# Substitutions in a nanobody modelled against a DUF6869 protein

A helix-borne tryptophan was the most distinctive residue of the site examined on the target, a DUF6869 domain-containing protein from Verrucomicrobiota. The site also included the hydrophobic N-terminus and a mix of nonpolar, polar and charged side chains.

Target sequence: MLLDPKIVAQFWLAYWDKSIPERERELSSWVEDLLANAIWKDAEYSLAIVEAIHEADHEQKLIEVFAAGPVEDLLANHGNAVINRIEQKARSDNAFAQVLGGVWQNTMTDEIWNRVKAVRDTSIWADPRR

Starting nanobody (VHH) sequence: QVQLVESGGGLVQTGGSLRLSCAASGRTFSIKIMGWFRQAPGKEREFVSSIIWSVGITFYANSVKGRFTISRDNAKNTVYLQMNSLKAEDTAVYYCAAGTEYDIYPDREELYDYWGQGTQVTVSS

The predicted pose of the binder on its target:
Amino acid sequence: MLLDPKIVAQFWLAYWDKSIPERERELSSWVEDLLANAIWKDAEYSLAIVEAIHEADHEQKLIEVFAAGPVEDLLANHGNAVINRIEQKARSDNAFAQVLGGVWQNTMTDEIWNRVKAVRDTSIWADPRR
Amino acid sequence: QVQLVESGGGLVQTGGSLRLSCAASGRTFSIKIMGWFRQAPGKEREFVSSIIWSVGITFYANSVKGRFTISRDNAKNTVYLQMNSLKAEDTAVYYCAAGTEYDIYPDREELYDYWGQGTQVTVSS
């Protein structure tokens, strides 16, 4: 009985929304711990949360935090399990390809990292040589 | 370092209602999640309901969804289980449990570090 990924995504967006006072954002801090736990334990659920965050962040206001946080962590921990679907999403969704432009190799194998680089769009990033 | 005391169990007829309480004491600032499990004679203990302490998000087993409601009173460090439309299959010892970590699987017993002694709920047909 997992929490709906859309609900997790809404709390994640609220936690990082700098237009909300820090004290109010801290009420959502549990979502960072829950998301870290999800990435550690369940690649499929984590991917569902990543997809829900991407869909909810319509203007990509949090693209830097999203790319460098949950997207990079998912690929670093579960690259083999998710890379095919990450590639499919990047090919069908240019905004997601742009998210991948902000992902660092981290602990990814060279094989996974090369596949990420092949589908990413770095055009909006100041240092695309990551 | 956390003590949990359940109360409110008893005998009730089918279709009736009962409210369980679980008061936490000790190092209660460390509690992240509280919940209820139950064990009928000869069966494994099963998840009933839980609540994320800081934000009040709730989880229910399918067998109790729509009939049971978990709630909290943070000032009293207490969780409640309102049980409505009780059935014979709800007869069990009900255990309060508390955990100090967040987890995506709120129904797993290993999430919960502290357990009460249990309170008997008996639903007569």

All structures and effects on binding were computed predictions, not measurements. Each variant was built on the best design so far, called the template, and compared with it. Numbering is sequential along each chain and follows no antibody scheme.

## R108S and L111E

With R108S and L111E in CDR3, the modelled interface improved greatly, and the variant became the template. The starting nanobody could not be placed reliably on the target, whereas this one adopted a defined pose. Neither new residue made a persistent target contact, so direct interactions did not explain the gain. The more negative, less hydrophobic loop may have contributed.

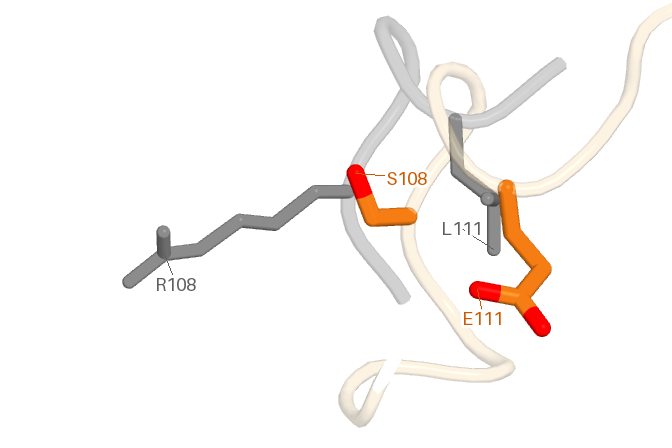
R108S and L111E, with no target residue near enough to draw; close-ups show old side chains in gray, new ones in orange and target residues in blue. Each close-up shows one of several predicted models, with close polar atoms joined by dashes; the description keeps to bonds found in a majority of the models.

## I52H and I104Y

The modelled interface deteriorated sharply when I52H in CDR2 was paired with I104Y in CDR3. In the template, binder I52 rested against target W30, and binder I104 sat among target L2, L34, N37, A38 and Y45. The variant had no reliable pose and was discarded. Larger, more polar rings may have fitted these mostly hydrophobic surfaces poorly.

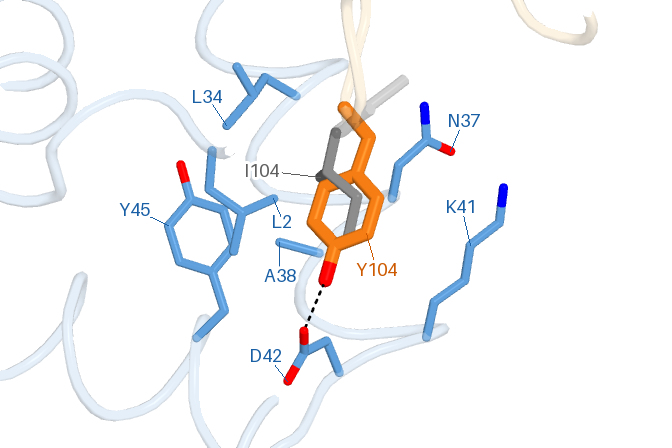
I104Y among target L2, L34, N37, A38 and Y45.

## I104V and Y105P

I104V and Y105P, adjacent in CDR3, caused a large deterioration of the modelled interface and were not kept. Binder Y105 had lain against target L2 and hydrogen-bonded to target D42, but the variant could not be positioned with confidence. Valine offers less nonpolar surface than isoleucine, while proline removes the phenol and constrains the backbone. Either change could have unseated the loop.

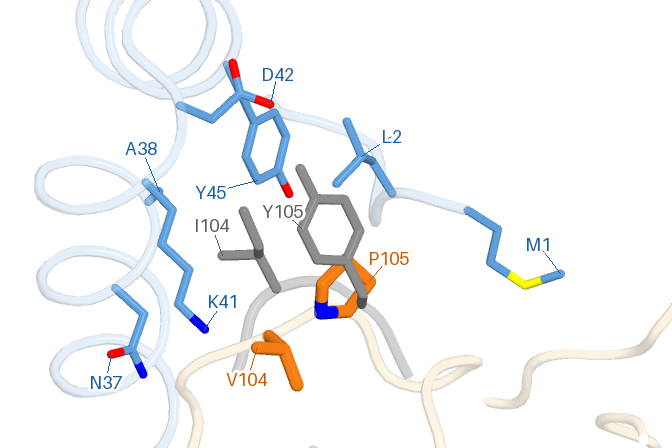
I104V and Y105P overlaid on the template's pose, near target L2, A38, D42 and Y45.

## I52Y and Y105F

I52Y in CDR2 and Y105F in CDR3 improved the modelled interface, and both were carried forward. Binder Y52 kept the contact with target W30 and also reached L34. Binder F105, lacking a hydroxyl, lost the hydrogen bond to target D42 but touched K41 as well as L2.

Elsewhere, binder I57 met target L3, while binder D103 and the I104 backbone gained hydrogen bonds to target N37. The salt bridge from binder K32 to target D33 disappeared, as did hydrogen bonds from binder S54 to the target L27 backbone and from the binder Y102 backbone to target N37. The gain may therefore have reflected a broader reseating of the nanobody.

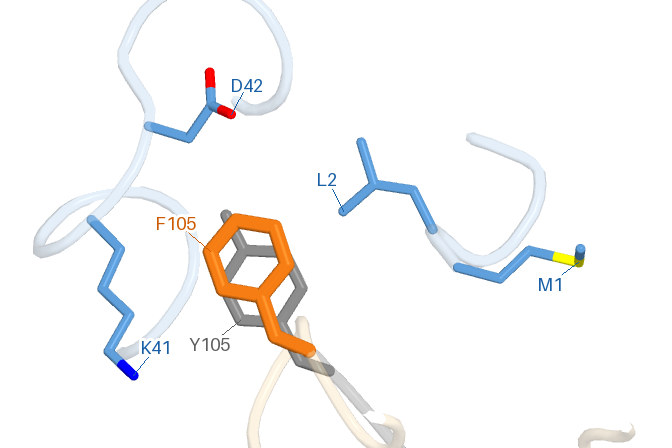
Y105F beside target M1, L2, K41 and D42.

## G99K and F105Y

The CDR3 substitutions G99K and F105Y improved the modelled interface and supplied the next template. The restored hydroxyl of binder Y105 hydrogen-bonded to target D42, and the residue stayed against target L2 and K41. Binder Y102 gained contact with target D33, while binder D103 lost its hydrogen bond to target N37. Tyrosine plausibly suited a nonpolar patch bordered by a carboxylate. Binder position 99 made no lasting target contact before or after, although an indirect effect of the lysine could not be excluded.

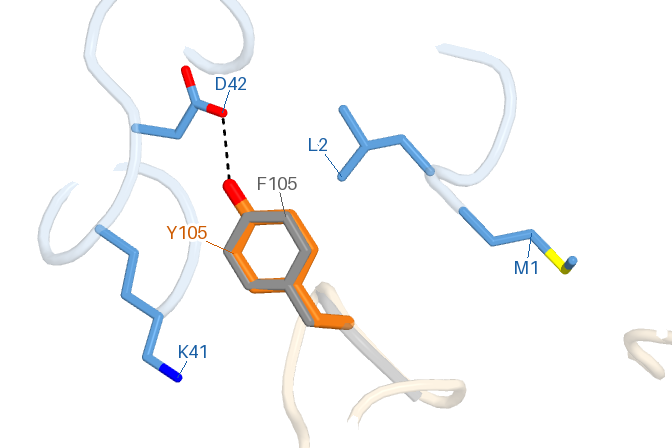
F105Y beside target M1, L2, K41 and D42.

## D103E and P106Q

After D103E and P106Q in CDR3, the modelled interface deteriorated, and the template was retained. Binder E103 preserved the salt bridge to target K41 but not the aspartate's packing against N37. Binder Q106 lay against target M1, which the proline had only grazed, and binder Y105 added packing on target D42. However, binder Y52 lost contact with target L34, and binder D107 no longer packed against target M1. These losses apparently outweighed the gains.

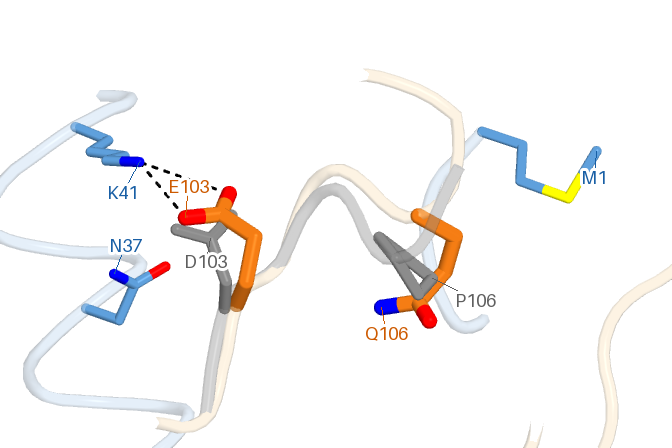
D103E and P106Q with target M1, N37 and K41.

## F29D and Y52I

Combining F29D in CDR1 with Y52I in CDR2 made the modelled interface deteriorate markedly, so neither was adopted. Binder Y52 had spanned target W30 and L34, whereas I52 only brushed W30. Packing was also lost between binder V55 and target F11, and between binder D103 and target K41. Reduced coverage of the tryptophan may have mattered, but isoleucine had covered it in an earlier template. Binder position 29 had no stable target contact in either form, so any effect of its new charge was probably indirect.

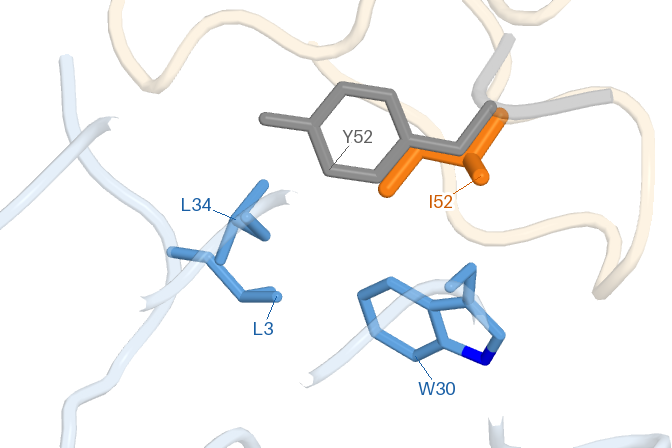
Y52I near target L3, W30 and L34.

## Y52I and I104K

A severe deterioration of the modelled interface followed Y52I in CDR2 and I104K in CDR3, leaving the template in place. No dependable pose remained. Besides removing the ring that reached target W30 and L34, the pair put a charge where binder I104 had nestled among target L2, L34, A38 and Y45. Burying lysine there, close to target K41, would be expected to be costly.

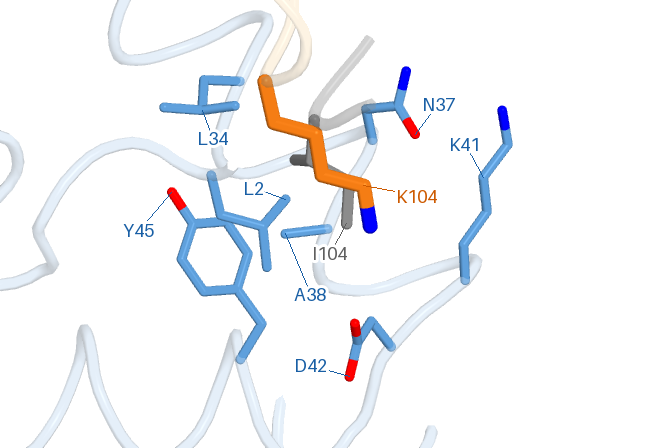
I104K among target L2, L34, A38, K41 and Y45.

## F29S and D103E

F29S in CDR1 and D103E in CDR3 left the modelled interface essentially unchanged, and the template stood. Binder S29, like the phenylalanine, made no consistent target contact. Binder E103 kept the salt bridge to target K41 and exchanged packing on target N37 for a hydrogen bond, while binder I104 gained packing on that asparagine. Either acidic side chain thus appeared able to pair with the lysine.

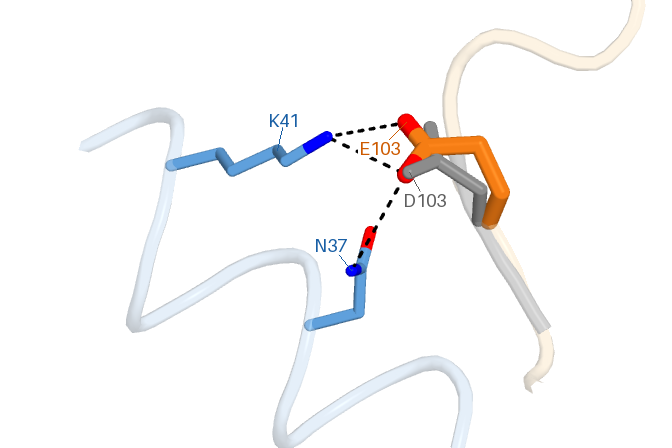
D103E with target N37 and K41.

## F59V and D103A

The modelled interface deteriorated greatly with F59V in CDR2 and D103A in CDR3, and the variant was dropped. Binder F59 had covered target M1 and L3, and binder D103 had engaged target N37 and K41. The variant found no convincing placement. Both the smaller hydrophobic side chain and the missing carboxylate were plausible causes.

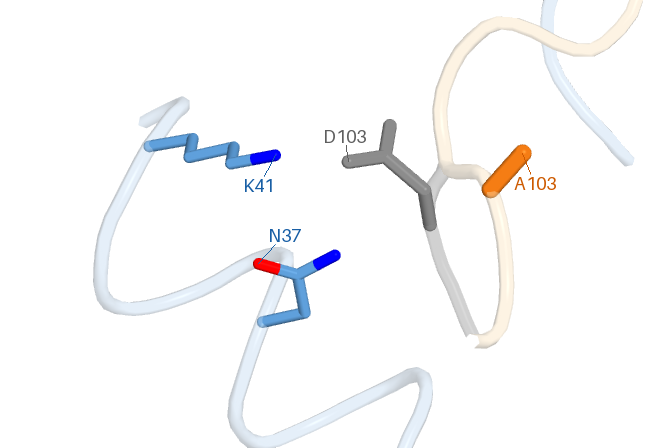
D103A with target N37 and K41.

## I104M and Y105M

Introducing I104M and Y105M into CDR3 led to a steep deterioration of the modelled interface, so the template was kept. The nanobody's position became uncertain. Methionine is hydrophobic but flexible, and lacks both the branched shape that binder I104 presented to target L34 and A38 and the hydroxyl that binder Y105 offered to target D42. Hydrophobicity alone seemed insufficient for this pair of positions.

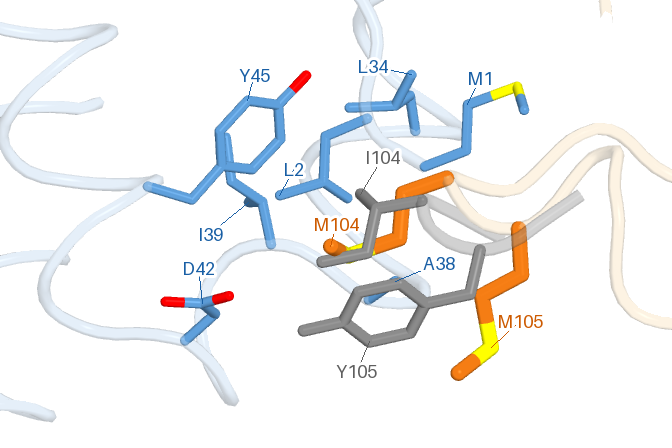
I104M and Y105M near target L2, L34, A38, D42 and Y45.

## Y52I, S54I, D103E and P106Q

Y52I and S54I in CDR2, together with D103E and P106Q in CDR3, improved the modelled interface, and all four entered the template. Binder I52 gave up target L34, but both it and I54 pressed against target W30, which binder S54 had scarcely reached. Binder E103 retained the salt bridge to target K41, and binder Q106 met target M1 through packing and a hydrogen bond between their backbones. Binder I104 and Y105 added packing on target N37 and D42, respectively.

D103E and P106Q alone had been unfavorable on the same template, so the CDR2 pair made the difference. The two isoleucines probably gave the tryptophan's indole ring a better nonpolar partner surface.

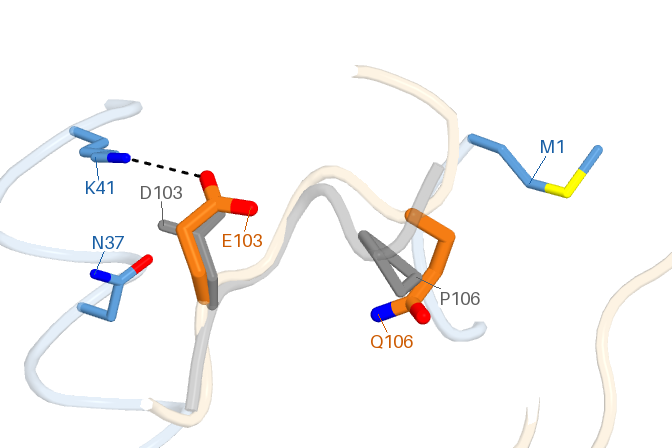
D103E and P106Q alongside target M1, N37 and K41.

## I52S, E103D, I104L and D107V

When I52S in CDR2 was combined with E103D, I104L and D107V in CDR3, the modelled interface deteriorated severely, and none was retained. No trustworthy pose was obtained. Serine offered little nonpolar surface to target W30, leucine altered the branching presented to target L34 and A38, and valine lacked the carboxylate of binder D107, which had hydrogen-bonded to the target M1 backbone. Aspartate had served at binder position 103 before, making it the least likely cause.

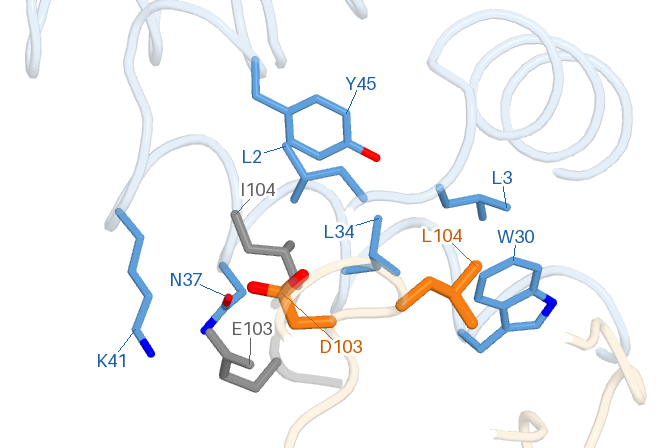
I104L and E103D overlaid on the template's pose, near target L2, L34, N37, K41 and Y45.

## V55P and I104V

V55P in CDR2 and I104V in CDR3 produced a large deterioration of the modelled interface and were set aside. Binder P55 still touched target F11 and W30, and binder V104 kept all of the isoleucine's partners. Only the packing of binder I54 on target W30 disappeared, so the contacts hardly accounted for the size of the effect. Proline may have distorted CDR2, or valine may have filled its pocket less completely.

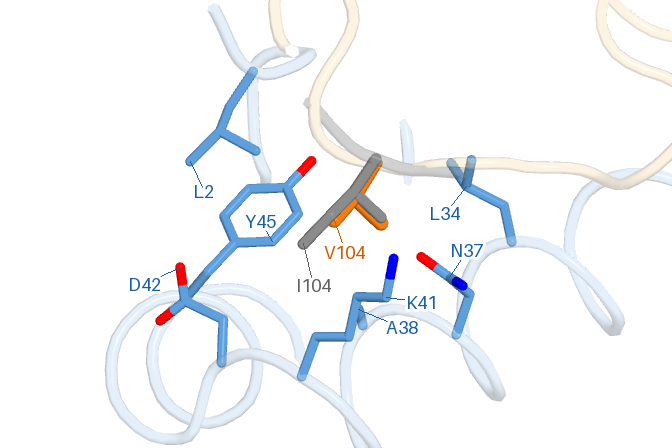
I104V among target L2, L34, N37, A38 and Y45.

## Q106I and D107A

With Q106I and D107A in CDR3, the modelled interface deteriorated, and the template was unchanged. Binder I106 still lay against target M1 and binder A107 skimmed it, but neither hydrogen-bonded to its backbone as their predecessors had. Target N37 gained a hydrogen bond from the binder Y102 backbone and lost packing from binder I104. Nonpolar contact apparently did not replace polar anchoring of the N-terminus.

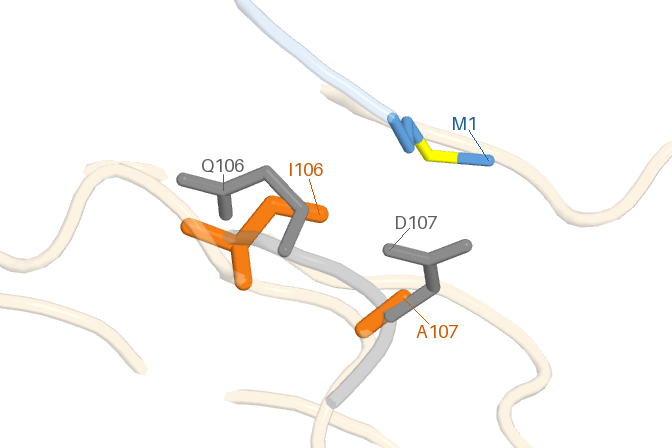
Q106I and D107A beside target M1.

## I57V and E111L

The modelled interface deteriorated sharply on introducing I57V in CDR2 and E111L in CDR3, and the variant was not adopted. Binder I57 had bridged target L3, F11 and W30, whereas the shorter valine reached only F11. Binder E111, initially without a partner, formed a salt bridge to target K41 in this template, and leucine made only glancing contact there. Binder E103 gained a hydrogen bond to target N37, but binder I104 and Y105 lost packing on target N37 and D42, respectively. Lost hydrophobic reach and lost charge pairing could both have contributed.

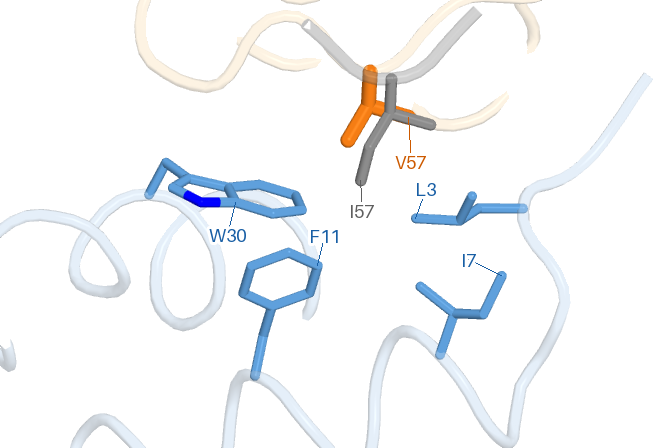
I57V near target L3, I7, F11 and W30.

## The resulting design and the target's preferences

The best design carried S54I, G99K, D103E, P106Q, R108S and L111E, with positions 52 and 105 back at their starting residues. Its interface was predicted with confidence and was greatly improved over the start.

Final sequence: QVQLVESGGGLVQTGGSLRLSCAASGRTFSIKIMGWFRQAPGKEREFVSSIIWIVGITFYANSVKGRFTISRDNAKNTVYLQMNSLKAEDTAVYYCAAKTEYEIYQDSEEEYDYWGQGTQVTVSS

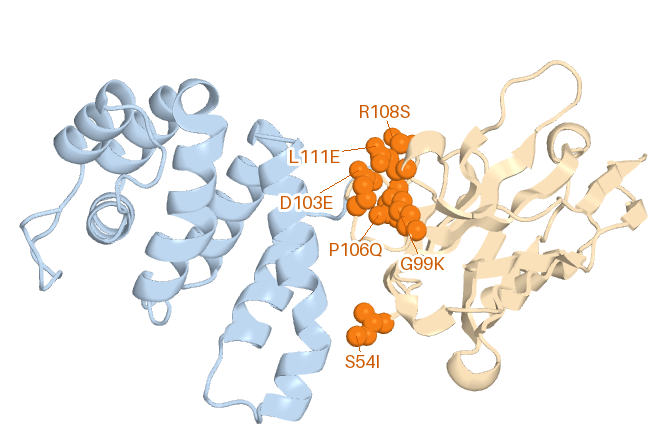
The whole final complex, with the target in pale blue, the binder in pale orange and side chains that differ from the start as orange spheres.

Because substitutions were always combined, preferences at single positions remained inferences. In CDR2, the predictions favored a hydrophobic surface, with binder I52, I54, V55 and I57 around target W30 and the latter two also on F11. Binder F59 and framework F47 supplied aromatic packing against target M1.

In CDR3, they favored isoleucine at 104 for the pocket formed by target L2, L34, N37, A38 and Y45, flanked by binder Y102 against target W30, D33 and L34. Binder position 105 suited an aromatic ring, with tyrosine adding a hydrogen bond to target D42. Acidic residues at binder 103 and 111 complemented target K41, and binder Q106 and D107 held the target M1 backbone.

The predictions argued most consistently against replacing binder I104, since every variant that did so deteriorated greatly, even with valine, leucine or methionine. They also disfavored variants that shortened binder residues 57 or 59, placed proline at 55 or 105, or removed the negative charge at 103, 107 or 111.